Mutations in a minibinder against a deazaflavin-dependent oxidoreductase

The target is a nitroreductase family deazaflavin-dependent oxidoreductase from Pseudonocardiaceae.

Target sequence: MADRYSDPDMGSWNAKITAEFRAGHGKVGGVFADVPLLLLTTVGARSGREFTTPLGYLPDGDRRIIFATNGGQARNPAWYHNLLAQPQVRIEVGTGTQIEEYVCTATVLTGAERDAFWNEQESRAPVFAEYKSKTDRLIPVIALA

Starting binder sequence: SLFELMEKLIKLFDSEYDEEFEELLEELEKKLEEAMESADEDDEEALQEEGSMVQMLYQLKWLRREYKKRQAAKQ

Folding the sequences together gives this model.
């Protein structure tokens, strides 16, 4: 019965990163050292419960840009569907000395604006080119403001 | 468990057991990608927790890049 997504180790991995984020005031080592990280809390589209997911983001003035890569899978991540159903989301961002919390409105970017942010992120994190190549879906790019 | 295998992989990387590292890295990356491709889109709880697999996959790809940098520096 317990498989990949029901595996307790999967849930504990998210919890480990979340705890590390909060204890380090937004800093998590290793894979996120070069990319800013935030915690995104969305309301589950089906259950109405809150789910918190660590995500890398691209700063853009007062906005923060996130990318629904889902590792290059053919489907969008659950948090994308959550924010479509309820665009008011909560984020936690760190300054290195404290955690700031915001309620944001999530907006799906389109056209040339979407492409510009994708191209910038791809140049900073080459693995995004791999994610793009694995799927035919246009990976959503979301502004949090 | 996947968590234990990830810890083993990091130890192999740090200890420079290159052959064992490469074998486990390839196996784990393939298993994670296959698991994510087969996910049930109607299972909200499983999809909400998929983020852990995405984070693990990103860490595997990051380790692969660090490994390649280290191997190139040995030349």
């Amino acid at each position: 019965m317990a498989d990949r997504y029901s595996d307790p180790d999967m849930g504990s991995w998210n919890a480990k990163i979340t705890a590390e984020f909060r204890a380090g005031h937004g800093k998590v080592g290793g894979v996120f050292a070069d990319v800013p990280l935030l915690l995104l809390t969305t309301v589950g589209a089906r259950s109405g419960r809150e789910f918190t997911t660590p995500l890398g983001y691209l700063p853009d003035g007062d906005r923060r840009i996130i990318f629904a890569t889902n590792g290059g899978q053919a489907r969008n991540p659950a948090w994308y569907h959550n924010l479509l159903a309820q665009p008011q989301v909560r984020i936690e961002v760190g300054t290195g000395t404290q955690i700031e919390e915001y309620v944001c409105t999530a907006t799906v970017l389109t056209g040339a604006e979407r492409d510009a942010f994708w191209n910038e992120q791809e140049s900073r994190a080459p693995v995004f080119a791999e994610y793009k190549s694995k799927t035919d879906r246009l990976i959503p790019v979301i502004a949090l403001a | 468990s996947l968590f234990e295998l990830m810890e083993k992989l990091i130890k192999l990387f740090d200890s420079e057991y290159d052959e064992e590292f490469e074998e486990l890295l390839e196996e784990l990356e393939k298993k994670l990608e296959e698991a994510m491709e087969s996910a049930d889109e109607d299972d909200e709880e499983a999809l909400q927790e998929e983020g852990s697999m995405v984070q693990m996959l990103y860490q595997l790809k990051w380790l692969r890049r660090e490994y390649k940098k280290r191997q190139a520096a040995k030349q």

Nothing here was measured: all structures and effects on binding are computed predictions.

Round 1 introduces Ser52Thr and Arg65Glu into helix 3 of the starting binder, the initial reference. Ser52 hydrogen-bonds to target Asn14, and Arg65 grazes target Pro126 and Val127. Predicted binding is weaker. The variant cannot be placed reliably, so contacts cannot show which mutation is responsible.

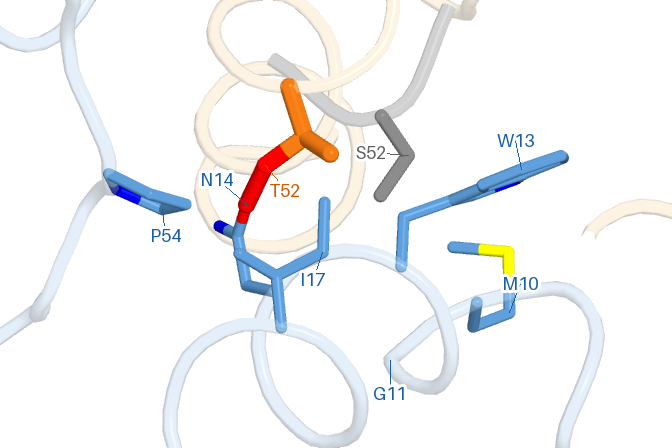
Ser52Thr, with the old side chain in gray, the new one in orange, and target residues including Trp13 and Asn14 in blue. Each close-up shows one of several predicted models, with close polar atoms joined by dashes; the description keeps to bonds found in a majority of the models.

Round 2 makes Glu50Asp in helix 3, shortening a side chain that hydrogen-bonds to target Asn70 and forms a salt bridge with target Arg75. Predicted affinity is about unchanged, and the reference stays. Aspartate loses the hydrogen bond but keeps the bridge, suggesting that charge matters more than reach here.

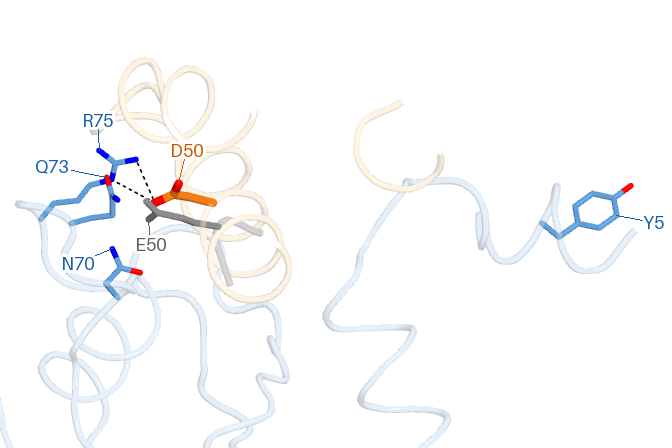
Glu50Asp beside target Asn70 and Arg75.

Round 3 pairs Glu50Pro, at the same glutamate, with Met53Arg, replacing a methionine that rests against target Arg4 and Met10. The result is a large predicted loss, with no dependable binding geometry. Proline could disturb the helix while removing the bridge, and the new arginine could repel target Arg4.

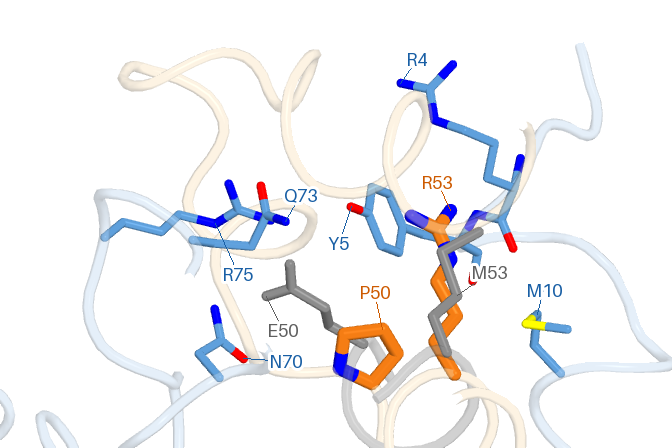
Glu50Pro and Met53Arg laid onto the earlier pose, near target Arg4, Met10 and Arg75.

Round 4 repeats Glu50Asp alongside Ser38Glu, at a helix 2 position with no steady target contact. The variant comes out roughly level in the prediction and is not kept. Although the pose shifts, Asp50 still pairs with target Arg75 and Glu38 finds no partner, again suggesting that either acid serves at position 50.

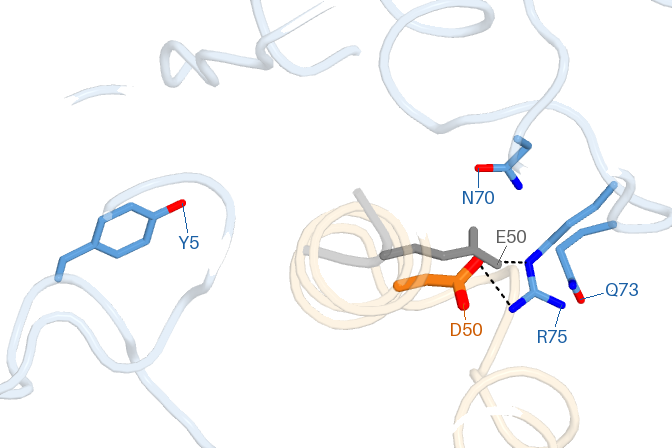
Glu50Asp with target Asn70, Gln73 and Arg75.

Round 5 combines Glu44Phe and Arg65Trp in helix 3. Glu44 hydrogen-bonds to the backbone of target Arg46 and Ser47 and to the Ser47 side chain, whereas Arg65 is peripheral. Predicted affinity falls, and the placement becomes uncertain. Phenylalanine cannot make those bonds, a plausible cause, though the tryptophan may contribute.

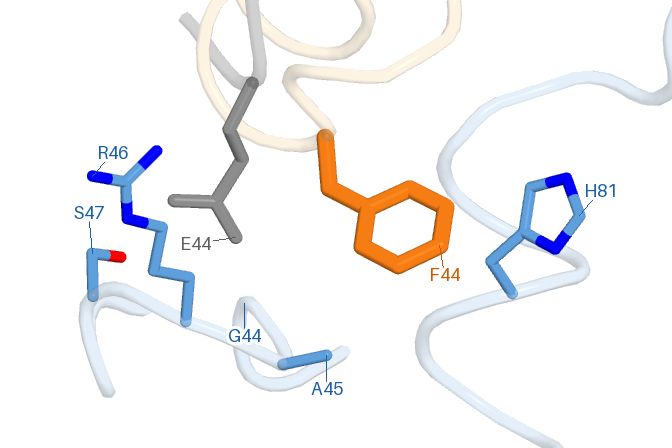
Glu44Phe at the target loop from Gly44 to Ser47.

Round 6 tests Gly51Pro in helix 3, where glycine only brushes target Asn14. Predicted binding hardly changes, and glycine is retained. In a shifted pose, proline lightly meets target Asn70, Pro77 and Trp79. Contacts gained around target Trp13 may offset those lost elsewhere.

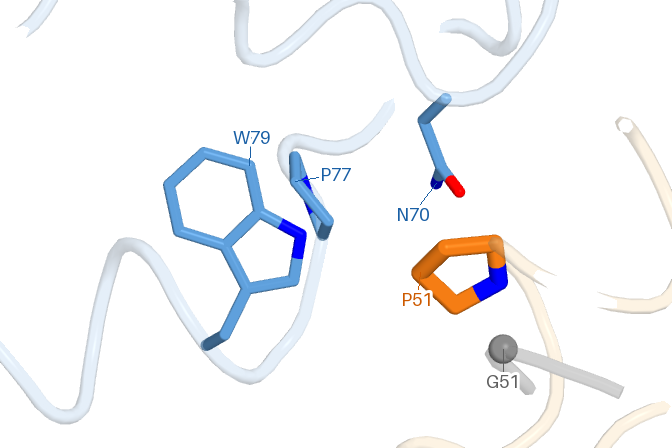
Gly51Pro near target Asn70, Pro77 and Trp79.

Round 7 makes Glu37Asn in helix 2 and Met56Val in helix 3. The Glu37 backbone bonds to target Gln73, and Met56 lies against target Met10 and Trp13. With no clear predicted gain or loss, neither is adopted. Asn37 bonds to Gln73 and Val56 still reaches Trp13, apparently preserving both roles.

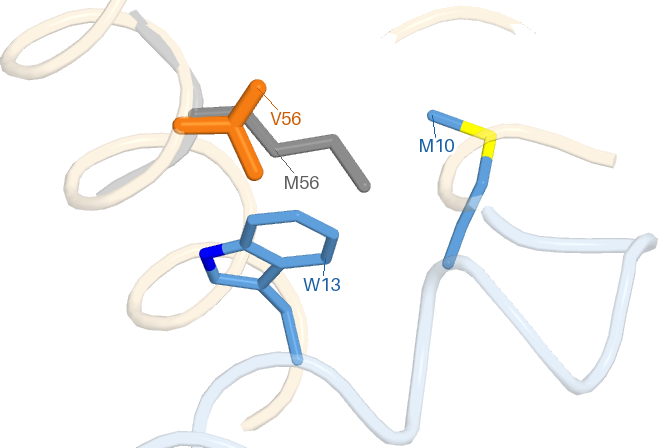
Met56Val beside target Met10 and Trp13.

Round 8 places Ala46Arg in helix 3, where alanine has no lasting contact with the target. Predicted binding is stronger, and this variant becomes the reference. The arginine lies against target Tyr5 and hydrogen-bonds to its backbone, so its reach probably helps. The pose also shifts: binder Asp42 gains a salt bridge with target Arg46, while binder Glu50 loses its bond to target Asn70.

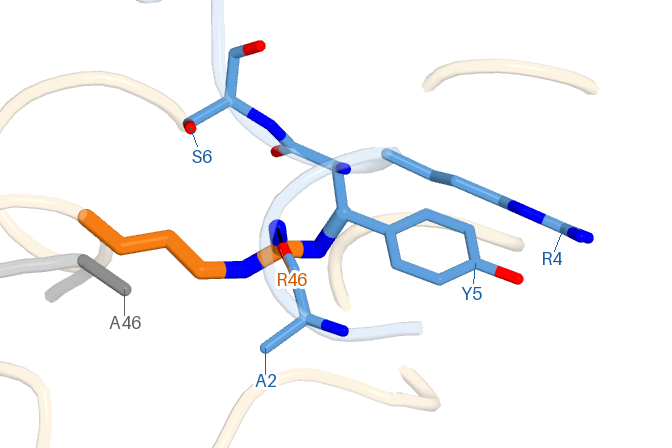
Ala46Arg with target Arg4, Tyr5 and Ser6.

Round 9 adds Glu29Gln and Leu47His to this reference. Glu29, in helix 2, sits near the like-charged target Glu130, and Leu47, in helix 3, skims target Arg75 and Ala78. The pair comes out behind in the prediction. The charge conflict disappears and His47 hydrogen-bonds to Arg75, so these contacts do not explain the result.

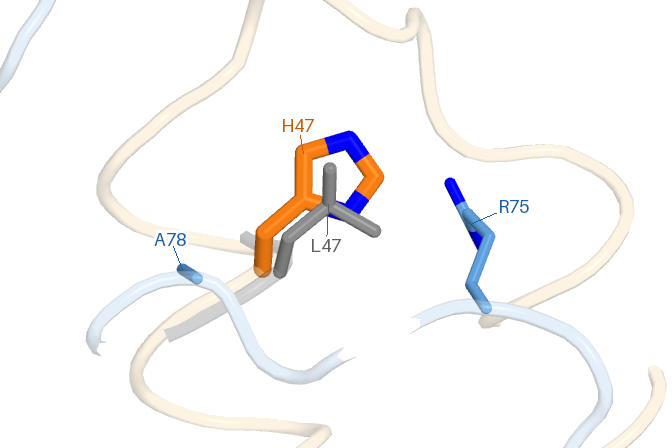
Leu47His near target Arg75 and Ala78.

Round 10 tries Phe3Gln in helix 1 and Asp42Ala in the loop before helix 3. Phe3 nestles against target Ser12, Trp13 and Lys16, and Asp42 pairs with target Arg46. There is a predicted loss. Gln3 bonds to Ser12 and still touches Trp13, but Ala42 cannot form the bridge. Losing either the aromatic ring or the charge could account for it.

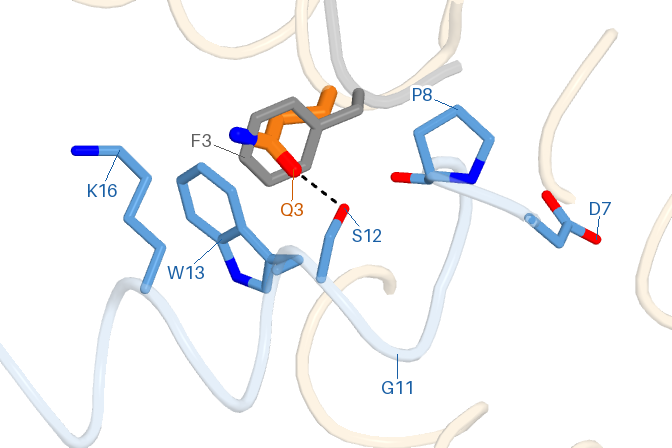
Phe3Gln among target Ser12, Trp13 and Lys16.

Round 11 replaces two acids through Glu33Ile and Glu45Arg. Glu33, in helix 2, forms a salt bridge with target Lys134, while Glu45, in helix 3, lightly contacts target Arg49 and Phe51. Predicted affinity falls sharply. The bridge is gone and both new residues make only glancing contacts. A positive charge near Arg49 may add to the cost.

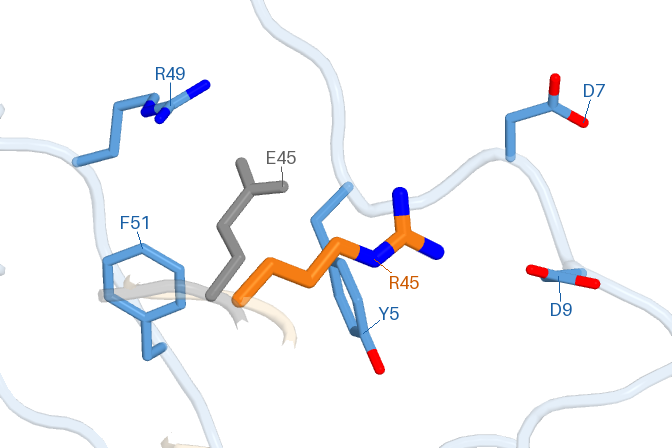
Glu45Arg with target Asp7, Arg49 and Phe51.

Round 12 combines Arg46Glu and Gln59Phe in helix 3. Binder Arg46 bonds to the backbone of target Tyr5, and Gln59 rests on target Phe32. Predicted binding is much weaker. In a shifted pose, Glu46 touches Tyr5 without the hydrogen bond, and Phe59 meets target Val31 and Phe32. Either the charge reversal or the bulkier ring could be responsible.

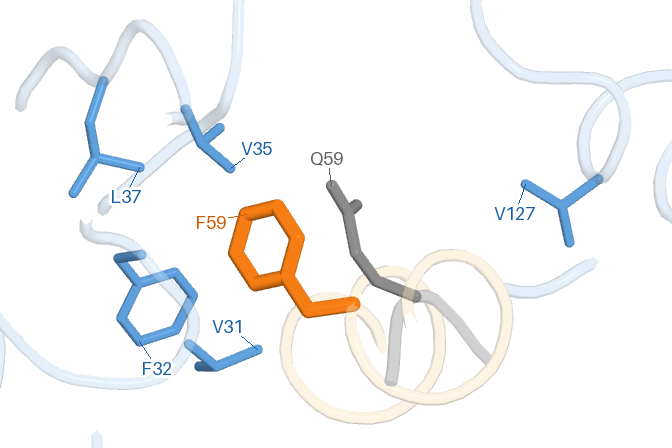
Gln59Phe beside target Val31 and Phe32.

Round 13 makes Ala35Leu in helix 2 and Glu50Met, at positions without steady target contacts in the current reference. The variant comes out behind in the prediction. Met50 lies against target Met10, and Leu35 grazes target Tyr5 and Met10. Binder Met36, however, lets go of target Gln73 and Arg75, which may outweigh the added hydrophobic contact.

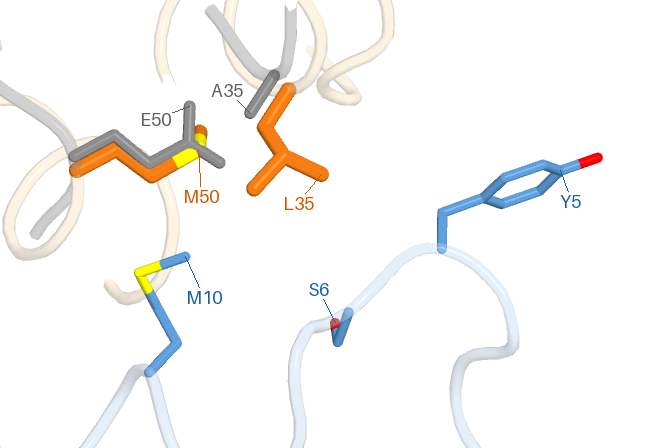
Glu50Met and Ala35Leu near target Tyr5 and Met10.

Round 14 pairs Ala39Trp, in the loop after helix 2, with Glu45Gln. Ala39 just reaches target Arg75, and Glu45 skims target Arg49 and Phe51. Predicted affinity falls. Trp39 settles against Arg75, but Gln45 disengages and the pose moves, breaking the bridge between binder Glu33 and target Lys134. The added bulk or the missing charge may be the cause.

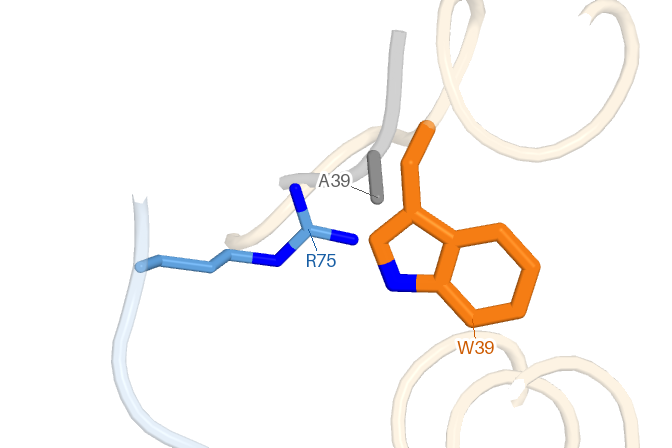
Ala39Trp beside target Arg75.

Round 15 tests Tyr58Gln in helix 3. The tyrosine lies against target Glu130, Tyr131 and Lys134 and hydrogen-bonds to that lysine. Predicted binding stays about the same, and the reference stands. Glutamine bonds to target Thr69 and the backbone of target Gly71 while still touching Tyr131, perhaps compensating for the lost ring.

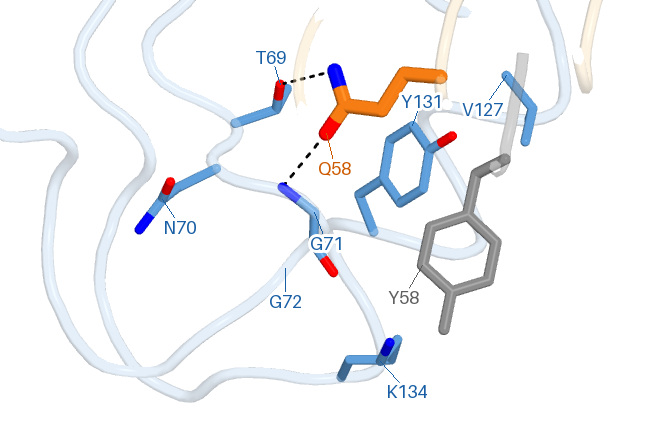
Tyr58Gln among target Thr69, Gly71, Tyr131 and Lys134.

Round 16 introduces Ala39Leu and Gln55Asn. Ala39 brushes target Arg75, while Gln55, in helix 3, hydrogen-bonds to target Thr69, the backbone of target Asn70 and Gly71, and, through its own backbone, target Tyr131. A large predicted gain makes this the new reference. The pose shifts, and Asn55 bonds to target Asn14 and the backbone of target Pro54 while fitting against target Ile17 and Phe32. Binder Asp42, Glu44 and Glu50 recover earlier hydrogen bonds. Leu39 remains marginal, so the shorter amide is the likelier cause, although neither mutation is tested alone.

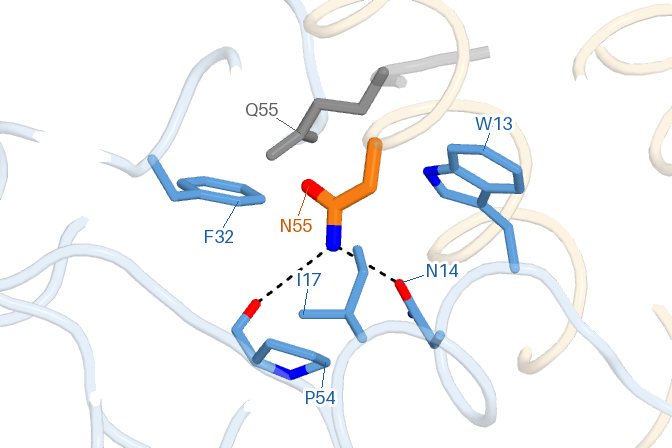
Gln55Asn with the old binder laid onto the new pose, near target Asn14, Ile17, Phe32 and Pro54.

Round 17 makes Gln59Glu. In the new reference, Gln59 lies against target Trp13 and Val31 and hydrogen-bonds to the Val31 backbone. The variant comes out far behind in the prediction. The pose changes, leaving Glu59 in faint contact with target Phe128 and Tyr131. A carboxylate cannot donate a hydrogen bond as the amide can, and its charge probably suits this hydrophobic patch poorly.

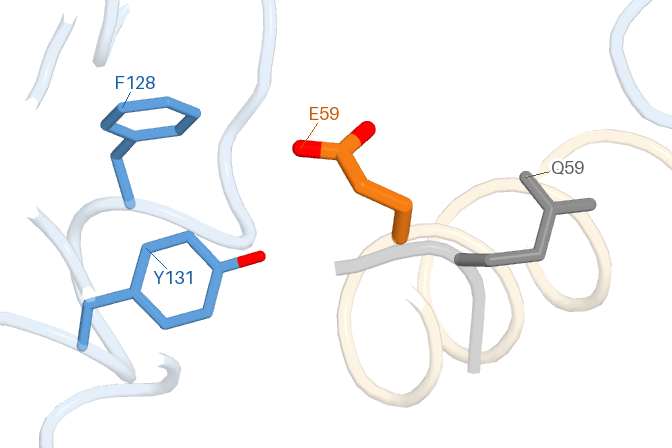
Gln59Glu with the old binder laid onto the new pose, near target Phe128 and Tyr131.

The best design is the round 16 reference, carrying Ala39Leu, Ala46Arg and Gln55Asn. Its predicted binding is much stronger than that of the starting binder, and its interface is modelled with confidence.

Final binder sequence: SLFELMEKLIKLFDSEYDEEFEELLEELEKKLEEAMESLDEDDEERLQEEGSMVNMLYQLKWLRREYKKRQAAKQ

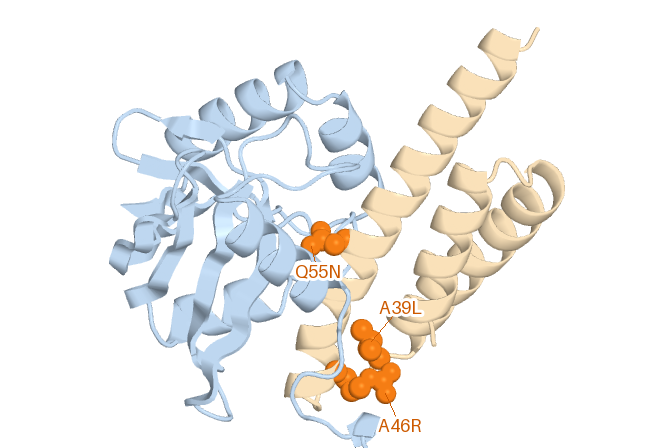
The final complex, with the target in pale blue, the binder in pale orange and side chains that differ from the start as orange spheres.

The predictions favor an interface carried by binder helix 3, with neutral amides that both pack and hydrogen-bond: asparagine at 55, beside target Asn14 and Pro54, and glutamine at 59, beside target Val31. They favor acids at 44, 45 and 50, facing the target's Ala45 to Ser47 loop, Arg49 and Arg75 respectively, though the evidence comes mostly from paired mutations. Hydrophobic binder residues Phe3, Met6 and Met56 cover target Trp13, and binder Trp62 covers target Gly30 and Val31. Arginine is favored over alanine at 46, although its contact with target Tyr5 does not feature in the final pose. Earlier poses tolerate aspartate at 50, valine at 56 and glutamine at 58.

The clearest thing to avoid, according to the predictions, is an acid at binder position 59. Paired mutations also argue against reversing the charge at 45 or 46, removing the acid at 44, and combining proline at 50 with arginine at 53. An added contact does not ensure a predicted gain, because contacts elsewhere can be lost as it forms.